Designing a minibinder against an MGA HTH domain-containing protein

The target is the M protein trans-acting positive regulator (MGA) HTH domain-containing protein from Clostridium septicum, possibly just one domain of it.

Target sequence: MFKENLLESSEKIEIEILKTLYINNGNFSKYNFCNELHISFPTLKLYIKNINMMFSNHCNGQASIHIIKETILLKYKTDISLDNFISIYRKFIKI

Starting binder sequence: SEEEIIKAAEKTIEKADDLVDEAMEAKENGGKGYDELLKKQKKIEKEAKELKKRLKNLSPKNEKEYQEKLNFSMKDLDEAIKNAKNA

In silico complex, binder last:
Amino acid sequence: MFKENLLESSEKIEIEILKTLYINNGNFSKYNFCNELHISFPTLKLYIKNINMMFSNHCNGQASIHIIKETILLKYKTDISLDNFISIYRKFIKI
Amino acid sequence: SEEEIIKAAEKTIEKADDLVDEAMEAKENGGKGYDELLKKQKKIEKEAKELKKRLKNLSPKNEKEYQEKLNFSMKDLDEAIKNAKNA
């Protein structure tokens, strides 16, 4: 509960990106992301880069986000619940 | 034809998105190659300006869609190149 108050604004946006991708079966339009998050696509690319670095450094590459034309695609190797996925990510950004 | 106009718009959008990647990489390298990025940006902006005229020949739905996508890409490109300048 109180851990959310310690998140930086960039980390909150990263969590929102992950939640949106998970809910939409790993696929979401870059245009919809940018409109909904009120950010530019270069800024979205930076968030995606940061998420991919965290997956690489702390999840052994078990998940990654890809940009294919206008589609943002989340791929991961395990079938885990959204809550578990987000919880795992939050643990790594604290370390 | 409408198909030709859409293909041209998609190609220009792709060029702009590729240049965004190049500009973001240049920012990480201290803004190296900034003048070449500007040159490429101006060429793509000229292409986009001509495309916007041609987009008016599309159906209203397709014109709106590709005008918005093209504007989005050109705005992103301008931001990325400005960020590379400030590196």
């Amino acid at each position: 509960m109180f851990k959310e108050n310690l998140l930086e604004s960039s980390e909150k946006i990263e969590i929102e990106i992950l939640k949106t991708l998970y809910i939409n079966n790993g696929n979401f339009s870059k245009y919809n992301f940018c409109n909904e998050l009120h950010i530019s696509f270069p800024t979205l690319k930076l968030y995606i880069k940061n998420i991919n670095m965290m997956f690489s450094n702390h999840c052994n590459g078990q998940a990654s986000i890809h940009i294919i034309k206008e589609t943002i695609l989340l791929k991961y190797k395990t079938d885990i619940s959204l809550d578990n996925f987000i919880s795992i990510y939050r643990k790594f950004i604290k370390i | 034809s409408e198909e030709e106009i859409i293909k041209a718009a998609e190609k220009t959008i792709e060029k702009a998105d590729d240049l965004v990647d190049e500009a973001m990489e240049a920012k990480e390298n201290g803004g190296k190659g900034y003048d070449e990025l500007l040159k490429k940006q101006k060429k793509i902006e000229k292409e986009a300006k001509e495309l916007k005229k041609r987009l008016k020949n599309l159906s209203p739905k397709n014109e709106k869609e590709y005008q918005e996508k093209l504007n989005f890409s050109m705005k992103d490109l301008d931001e990325a190149i400005k960020n590379a300048k400030n590196a």

Every structure and every verdict on binding here comes from a computed prediction of the interface, not from a measurement.

Design 1. The binder received D21S in helix 1 and K69T in helix 3. Neither original residue had a known partner, because the starting design could not be placed reliably on the target. The pair was predicted to weaken binding. The placement stayed uncertain, leaving no contacts to explain the loss.

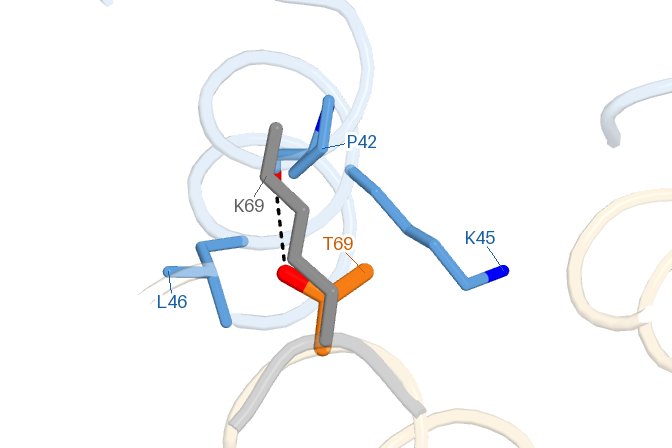
K69T near target P42, K45 and L46, with the old binder laid onto the new pose, the old side chain gray, the new one orange and target residues blue. Each close-up shows one of several predicted models, with close polar atoms joined by dashes; some don't hold up in repeat predictions, and the text doesn't count them.

Design 2. K69R and D76E, both in helix 3 of the starting binder, kept the charges of residues with no assignable contacts. Predicted binding weakened. Longer side chains of the same charge did not settle the binder into a site.

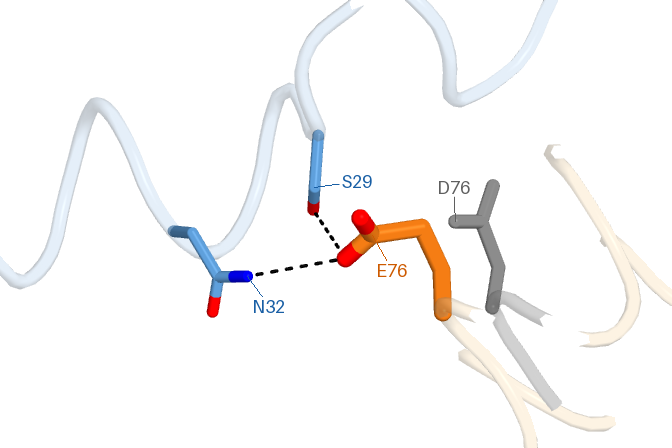
D76E near target S29 and N32, with the old binder laid onto the new pose.

Design 3. E28W replaced a helix 1 glutamate, also without a known partner, with a large aromatic. It was predicted to weaken binding, so the starting design remained the running best. Again there was no trustworthy structure to interpret.

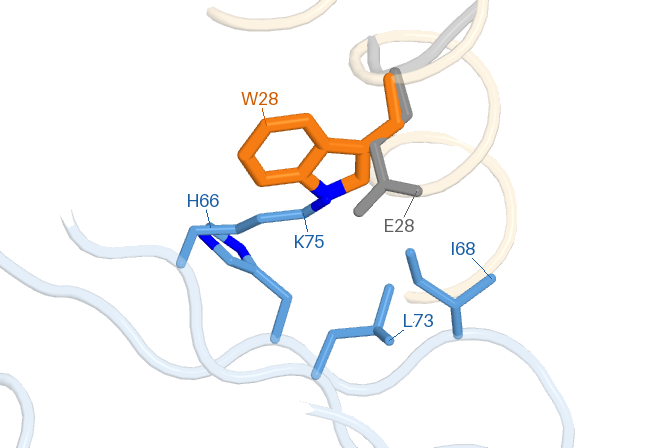
E28W near target H66, I68, L73 and K75, with the old binder laid onto the new pose.

Design 4. S73D put a negative charge in helix 3, where the serine had no defined contacts. The mutation was predicted to strengthen binding and became the running best. A defined complex emerged, in which D73 formed a salt bridge with target K30 and both hydrogen-bonded to and rested against target Y31. A carboxylate can pair with a lysine while accepting a hydrogen bond from a tyrosine, which probably anchored the binder.

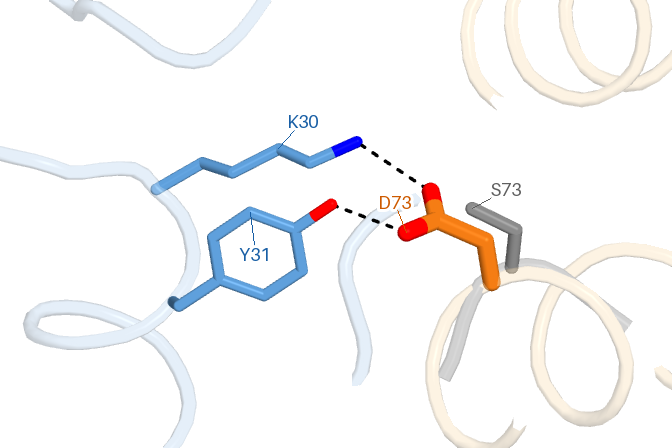
S73D with target K30 and Y31.

Design 5. E28W was now combined with K69W. In the running best, binder E28 formed a salt bridge with target K49, while binder K69 lay against Y31 and paired with E70. Predicted binding weakened sharply, and the binder lost its defined position. Tryptophan can form neither salt bridge, a plausible cause, though the mutations' shares could not be separated.

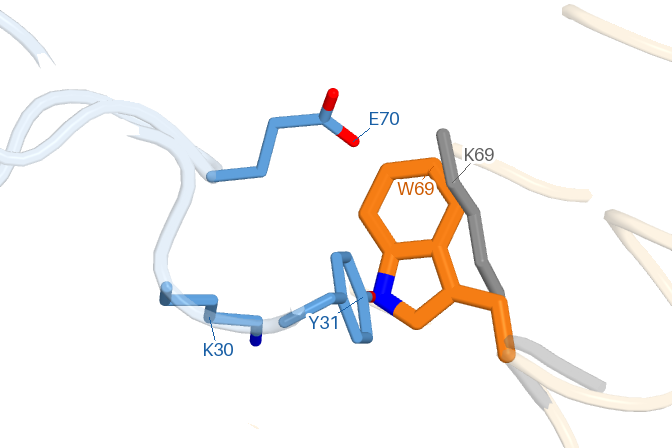
K69W laid onto the earlier pose, with target K30, Y31 and E70.

Design 6. D76W replaced a helix 3 aspartate that hydrogen-bonded to the backbone of target F41 and touched F41 and P42. The mutation was predicted to weaken binding, and no reliable placement remained. Although these target residues are nonpolar, tryptophan may have been too bulky for the space beside them.

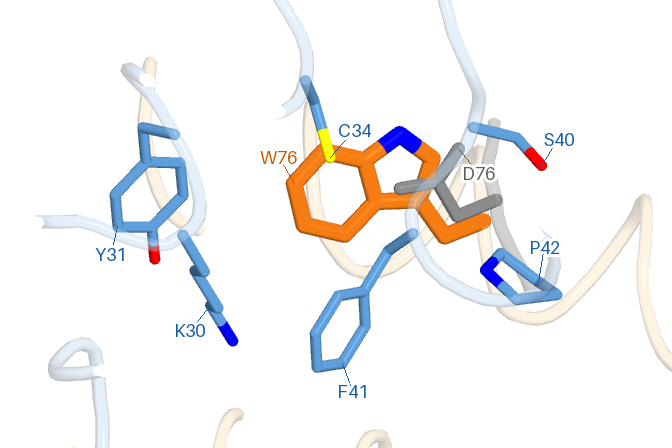
D76W with target K30, Y31, C34, S40, F41 and P42.

Design 7. D17N and V20L both altered helix 1. Binder D17 had a salt bridge with target K30 and a backbone hydrogen bond involving K45, while V20 touched P42. Together they were predicted to strengthen binding, and both entered the running best. N17 hydrogen-bonded to K30, and L20 kept the P42 contact. Leucine may have covered the proline better, and K30 still had D73 as a charged partner, but neither mutation was tested alone.

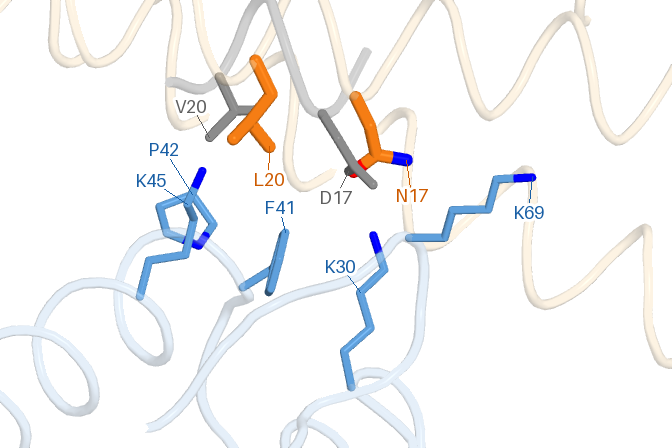
D17N and V20L with target K30, F41, P42, K45 and K69.

Design 8. L20P replaced the binder leucine resting on target P42. Modelled binding became much weaker, and the binder's position uncertain. Proline lacks the backbone NH that a helix needs, so it probably distorted helix 1 as well as removing the leucine's reach.

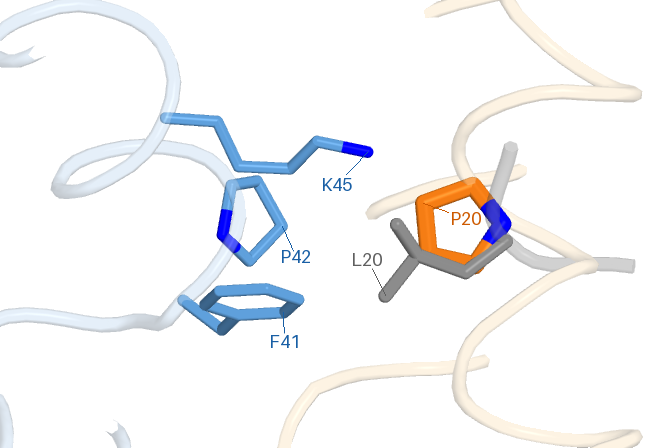
L20P laid onto the earlier pose, with target F41, P42 and K45.

Design 9. M24S shortened a helix 1 methionine that lay against target P42 and K45. Predicted binding was about unchanged, and the mutation was not carried forward. S24 made no consistent contact. Binder D76 left F41 and P42 for S40, and binder E79 lost its hydrogen bond to S40. These contacts did not explain why the losses cost so little.

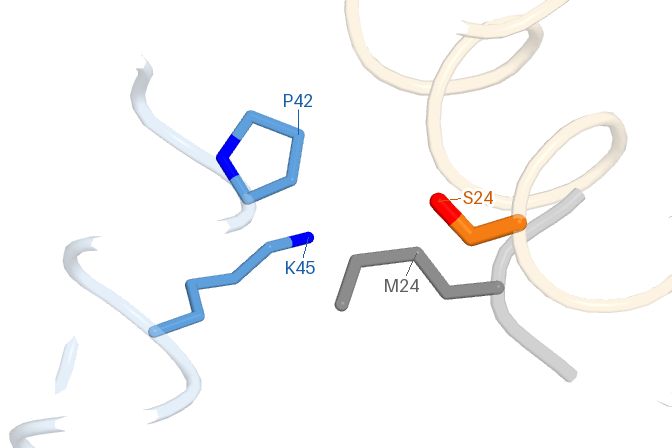
M24S with target P42 and K45.

Design 10. D73S restored the original serine in place of the binder aspartate that engaged target K30 and Y31. The reversal was predicted to weaken binding greatly, and the defined complex disappeared. Serine is shorter and uncharged, so this supported the idea of D73 as an anchor.

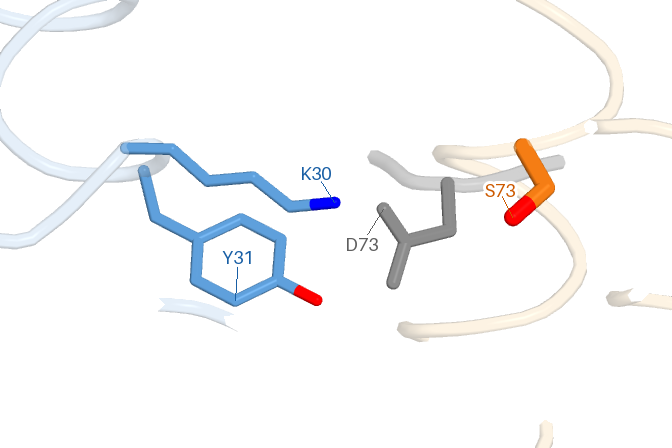
D73S with target K30 and Y31.

Design 11. F72H and D76T changed helix 3, where F72 sat against target Y31 and C34, and D76 against F41 and P42. A large drop in predicted binding followed, with no dependable placement. Histidine is more polar than phenylalanine, and branched threonine suits helices poorly, so either could have contributed.

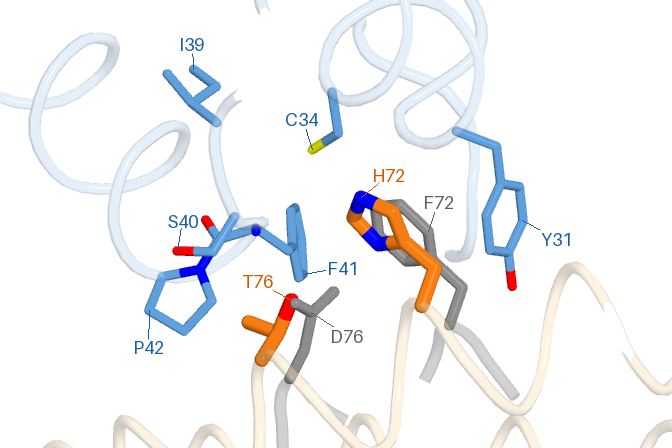
F72H and D76T laid onto the earlier pose, with target Y31, C34, I39, S40, F41 and P42.

Design 12. M24A trimmed the binder methionine on target P42 and K45 to a methyl group. This was predicted to weaken binding. A24 had no lasting contact, D76 lost F41 and P42, and E79 lost S40. Serine had caused the same losses without a clear penalty, so missing bulk was not the whole explanation. The contact between D76 and S40, gained only with serine, may have compensated there.

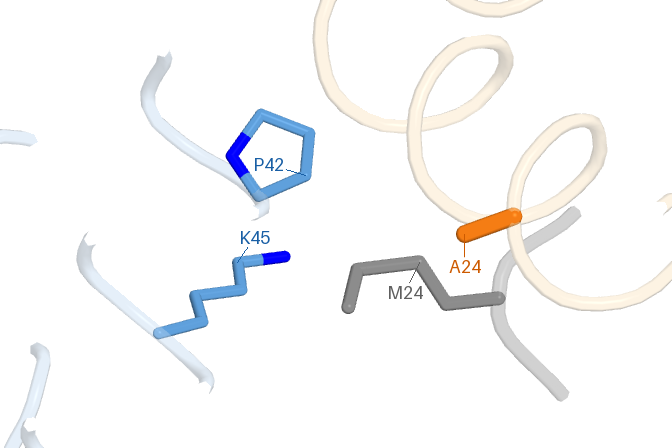
M24A with target P42 and K45.

Design 13. L20A shortened the binder leucine touching target P42. Predicted binding fell steeply, and the binder could no longer be placed with confidence. Because alanine favors helices, the likely cause was lost nonpolar contact rather than a damaged backbone.

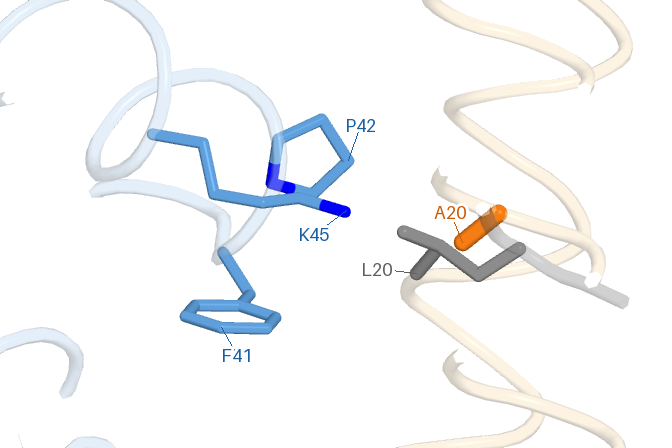
L20A with target F41, P42 and K45.

Design 14. L20M and E79K replaced the helix 1 leucine on target P42 and the helix 3 glutamate hydrogen-bonded to S40. The pair was predicted to weaken binding severely. The binder shifted, bringing M20 against target K19 and K79 against I23, while M24 lost K45 and D76 lost F41 and P42. The charge reversal near a lysine-rich surface, the more flexible methionine, or both may have displaced it.

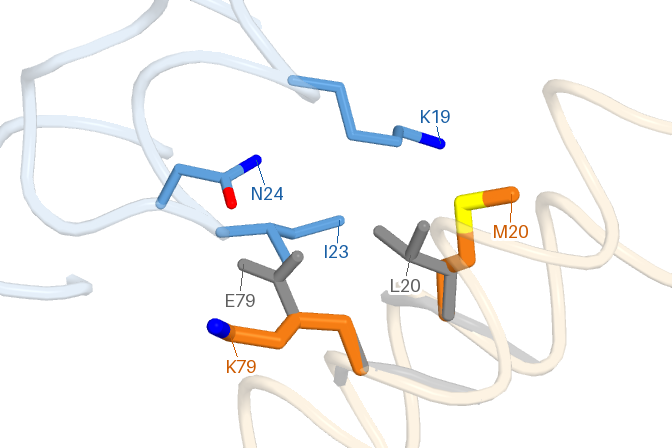
L20M and E79K near target K19, I23 and N24, with the old binder laid onto the new pose.

Design 15. L20F enlarged the binder residue on target P42, and D73N neutralized the one engaging K30 and Y31. Binding was predicted to be far weaker, with no settled arrangement. Asparagine can hydrogen-bond but cannot form a salt bridge, which fit the serine result, although crowding by phenylalanine could also have mattered.

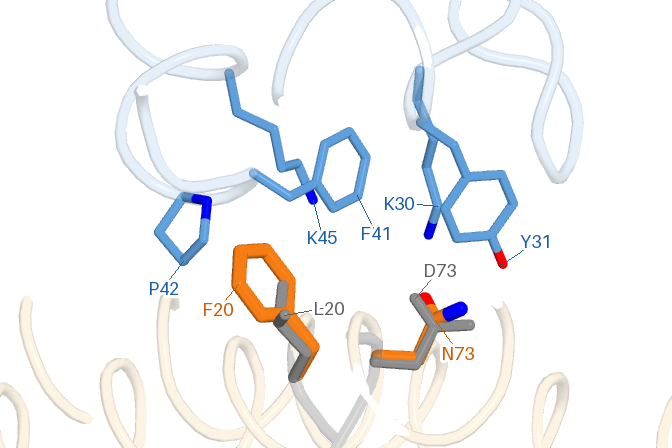
L20F and D73N laid onto the earlier pose, with target K30, Y31, F41, P42 and K45.

Design 16. I13T changed a helix 1 residue that only grazed target Y31, and D73A removed the carboxylate facing K30 and Y31. Predicted binding weakened greatly, and the placement became unreliable. Losing the aspartate was the likelier cause, given design 10, but I13T was never isolated.

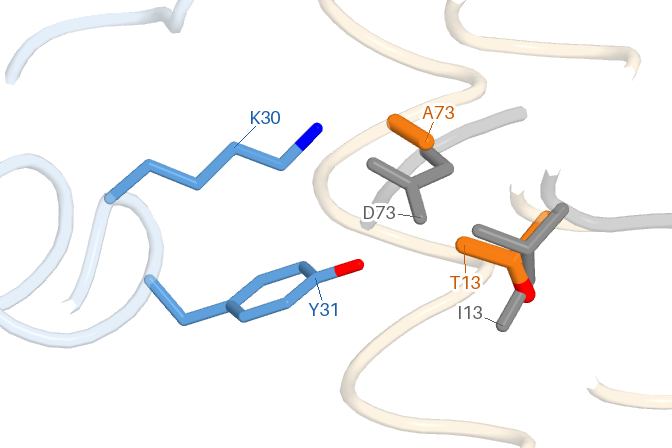
I13T and D73A laid onto the earlier pose, with target K30 and Y31.

Design 17. D76N swapped the binder aspartate against target F41 and P42 for an amide of similar size. It was predicted to weaken binding markedly, leaving no credible complex. Removing the charge while keeping the bulk did not help, and the contacts did not show why it cost so much.

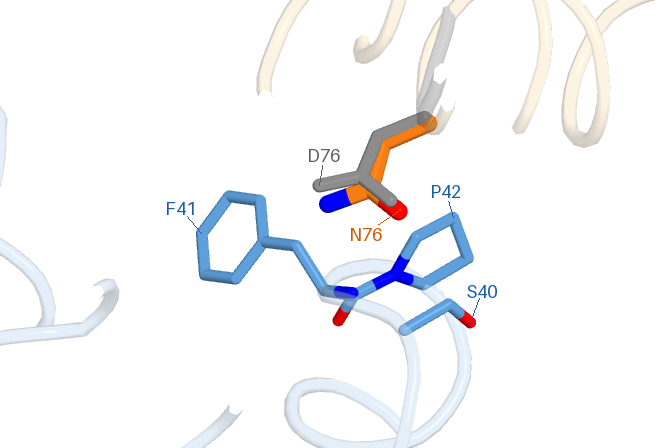
D76N laid onto the earlier pose, with target S40, F41 and P42.

Design 18. D76S put a small hydroxyl side chain in place of the same aspartate on target F41 and P42. The mutation was predicted to strengthen binding greatly and became the running best. S76 touched F41, binder F72 gained a contact with F41, and E79 gained one with P42, while L20 lost P42. Since asparagine and tryptophan had fared poorly, small size was the likely advantage, letting helix 3 settle closer. Threonine, tried only alongside F72H, was not a clean test.

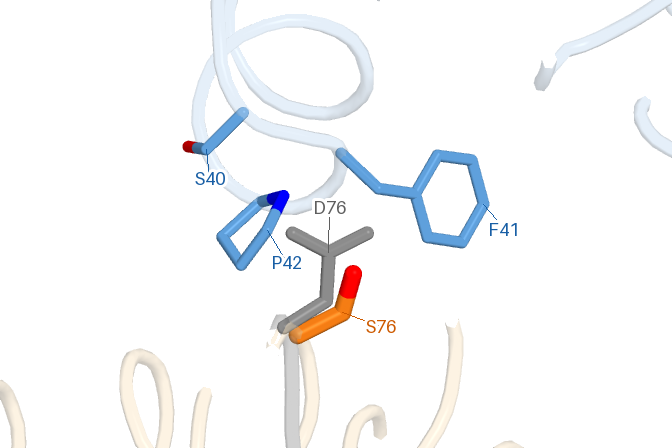
D76S with target S40, F41 and P42.

Design 18 was the best overall. It carried D17N, V20L, S73D and D76S, with a confidently modelled interface and far stronger predicted binding than the starting design.

Final binder sequence: SEEEIIKAAEKTIEKANDLLDEAMEAKENGGKGYDELLKKQKKIEKEAKELKKRLKNLSPKNEKEYQEKLNFDMKSLDEAIKNAKNA

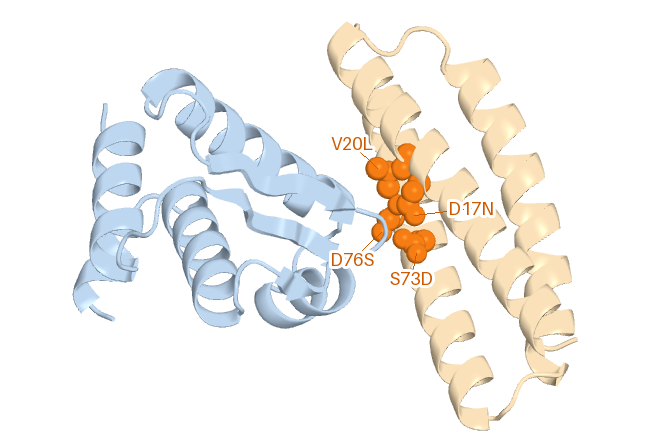
The whole final complex, with the target pale blue, the binder pale orange and side chains that differ from the start as orange spheres.

Against this target, the predictions favored a nonpolar center bordered by complementary charges. In binder helix 3, they favored aspartate at 73 for target K30 and Y31, and a small serine at 76 against F41. F72 covered Y31, C34 and F41, E79 met S40 and P42, and K69 met Y31 and E70, though none of these was mutated alone.

In binder helix 1, the predictions favored a medium-sized aliphatic residue at 20, where leucine ended up against target K45. M24 covered P42, K45 and L46, although serine had been tolerated there in an earlier design. N17 hydrogen-bonded to K30, and the acidic D21 and E28 paired with K45 and K49.

The predictions argued most clearly against losing the charge at binder position 73, putting proline or alanine at 20, and putting asparagine or tryptophan at 76. Alanine at 24 was also disfavored. On the less certain evidence of paired mutations, they discouraged tryptophans in place of the salt bridges at 28 and 69, histidine at 72 and lysine at 79.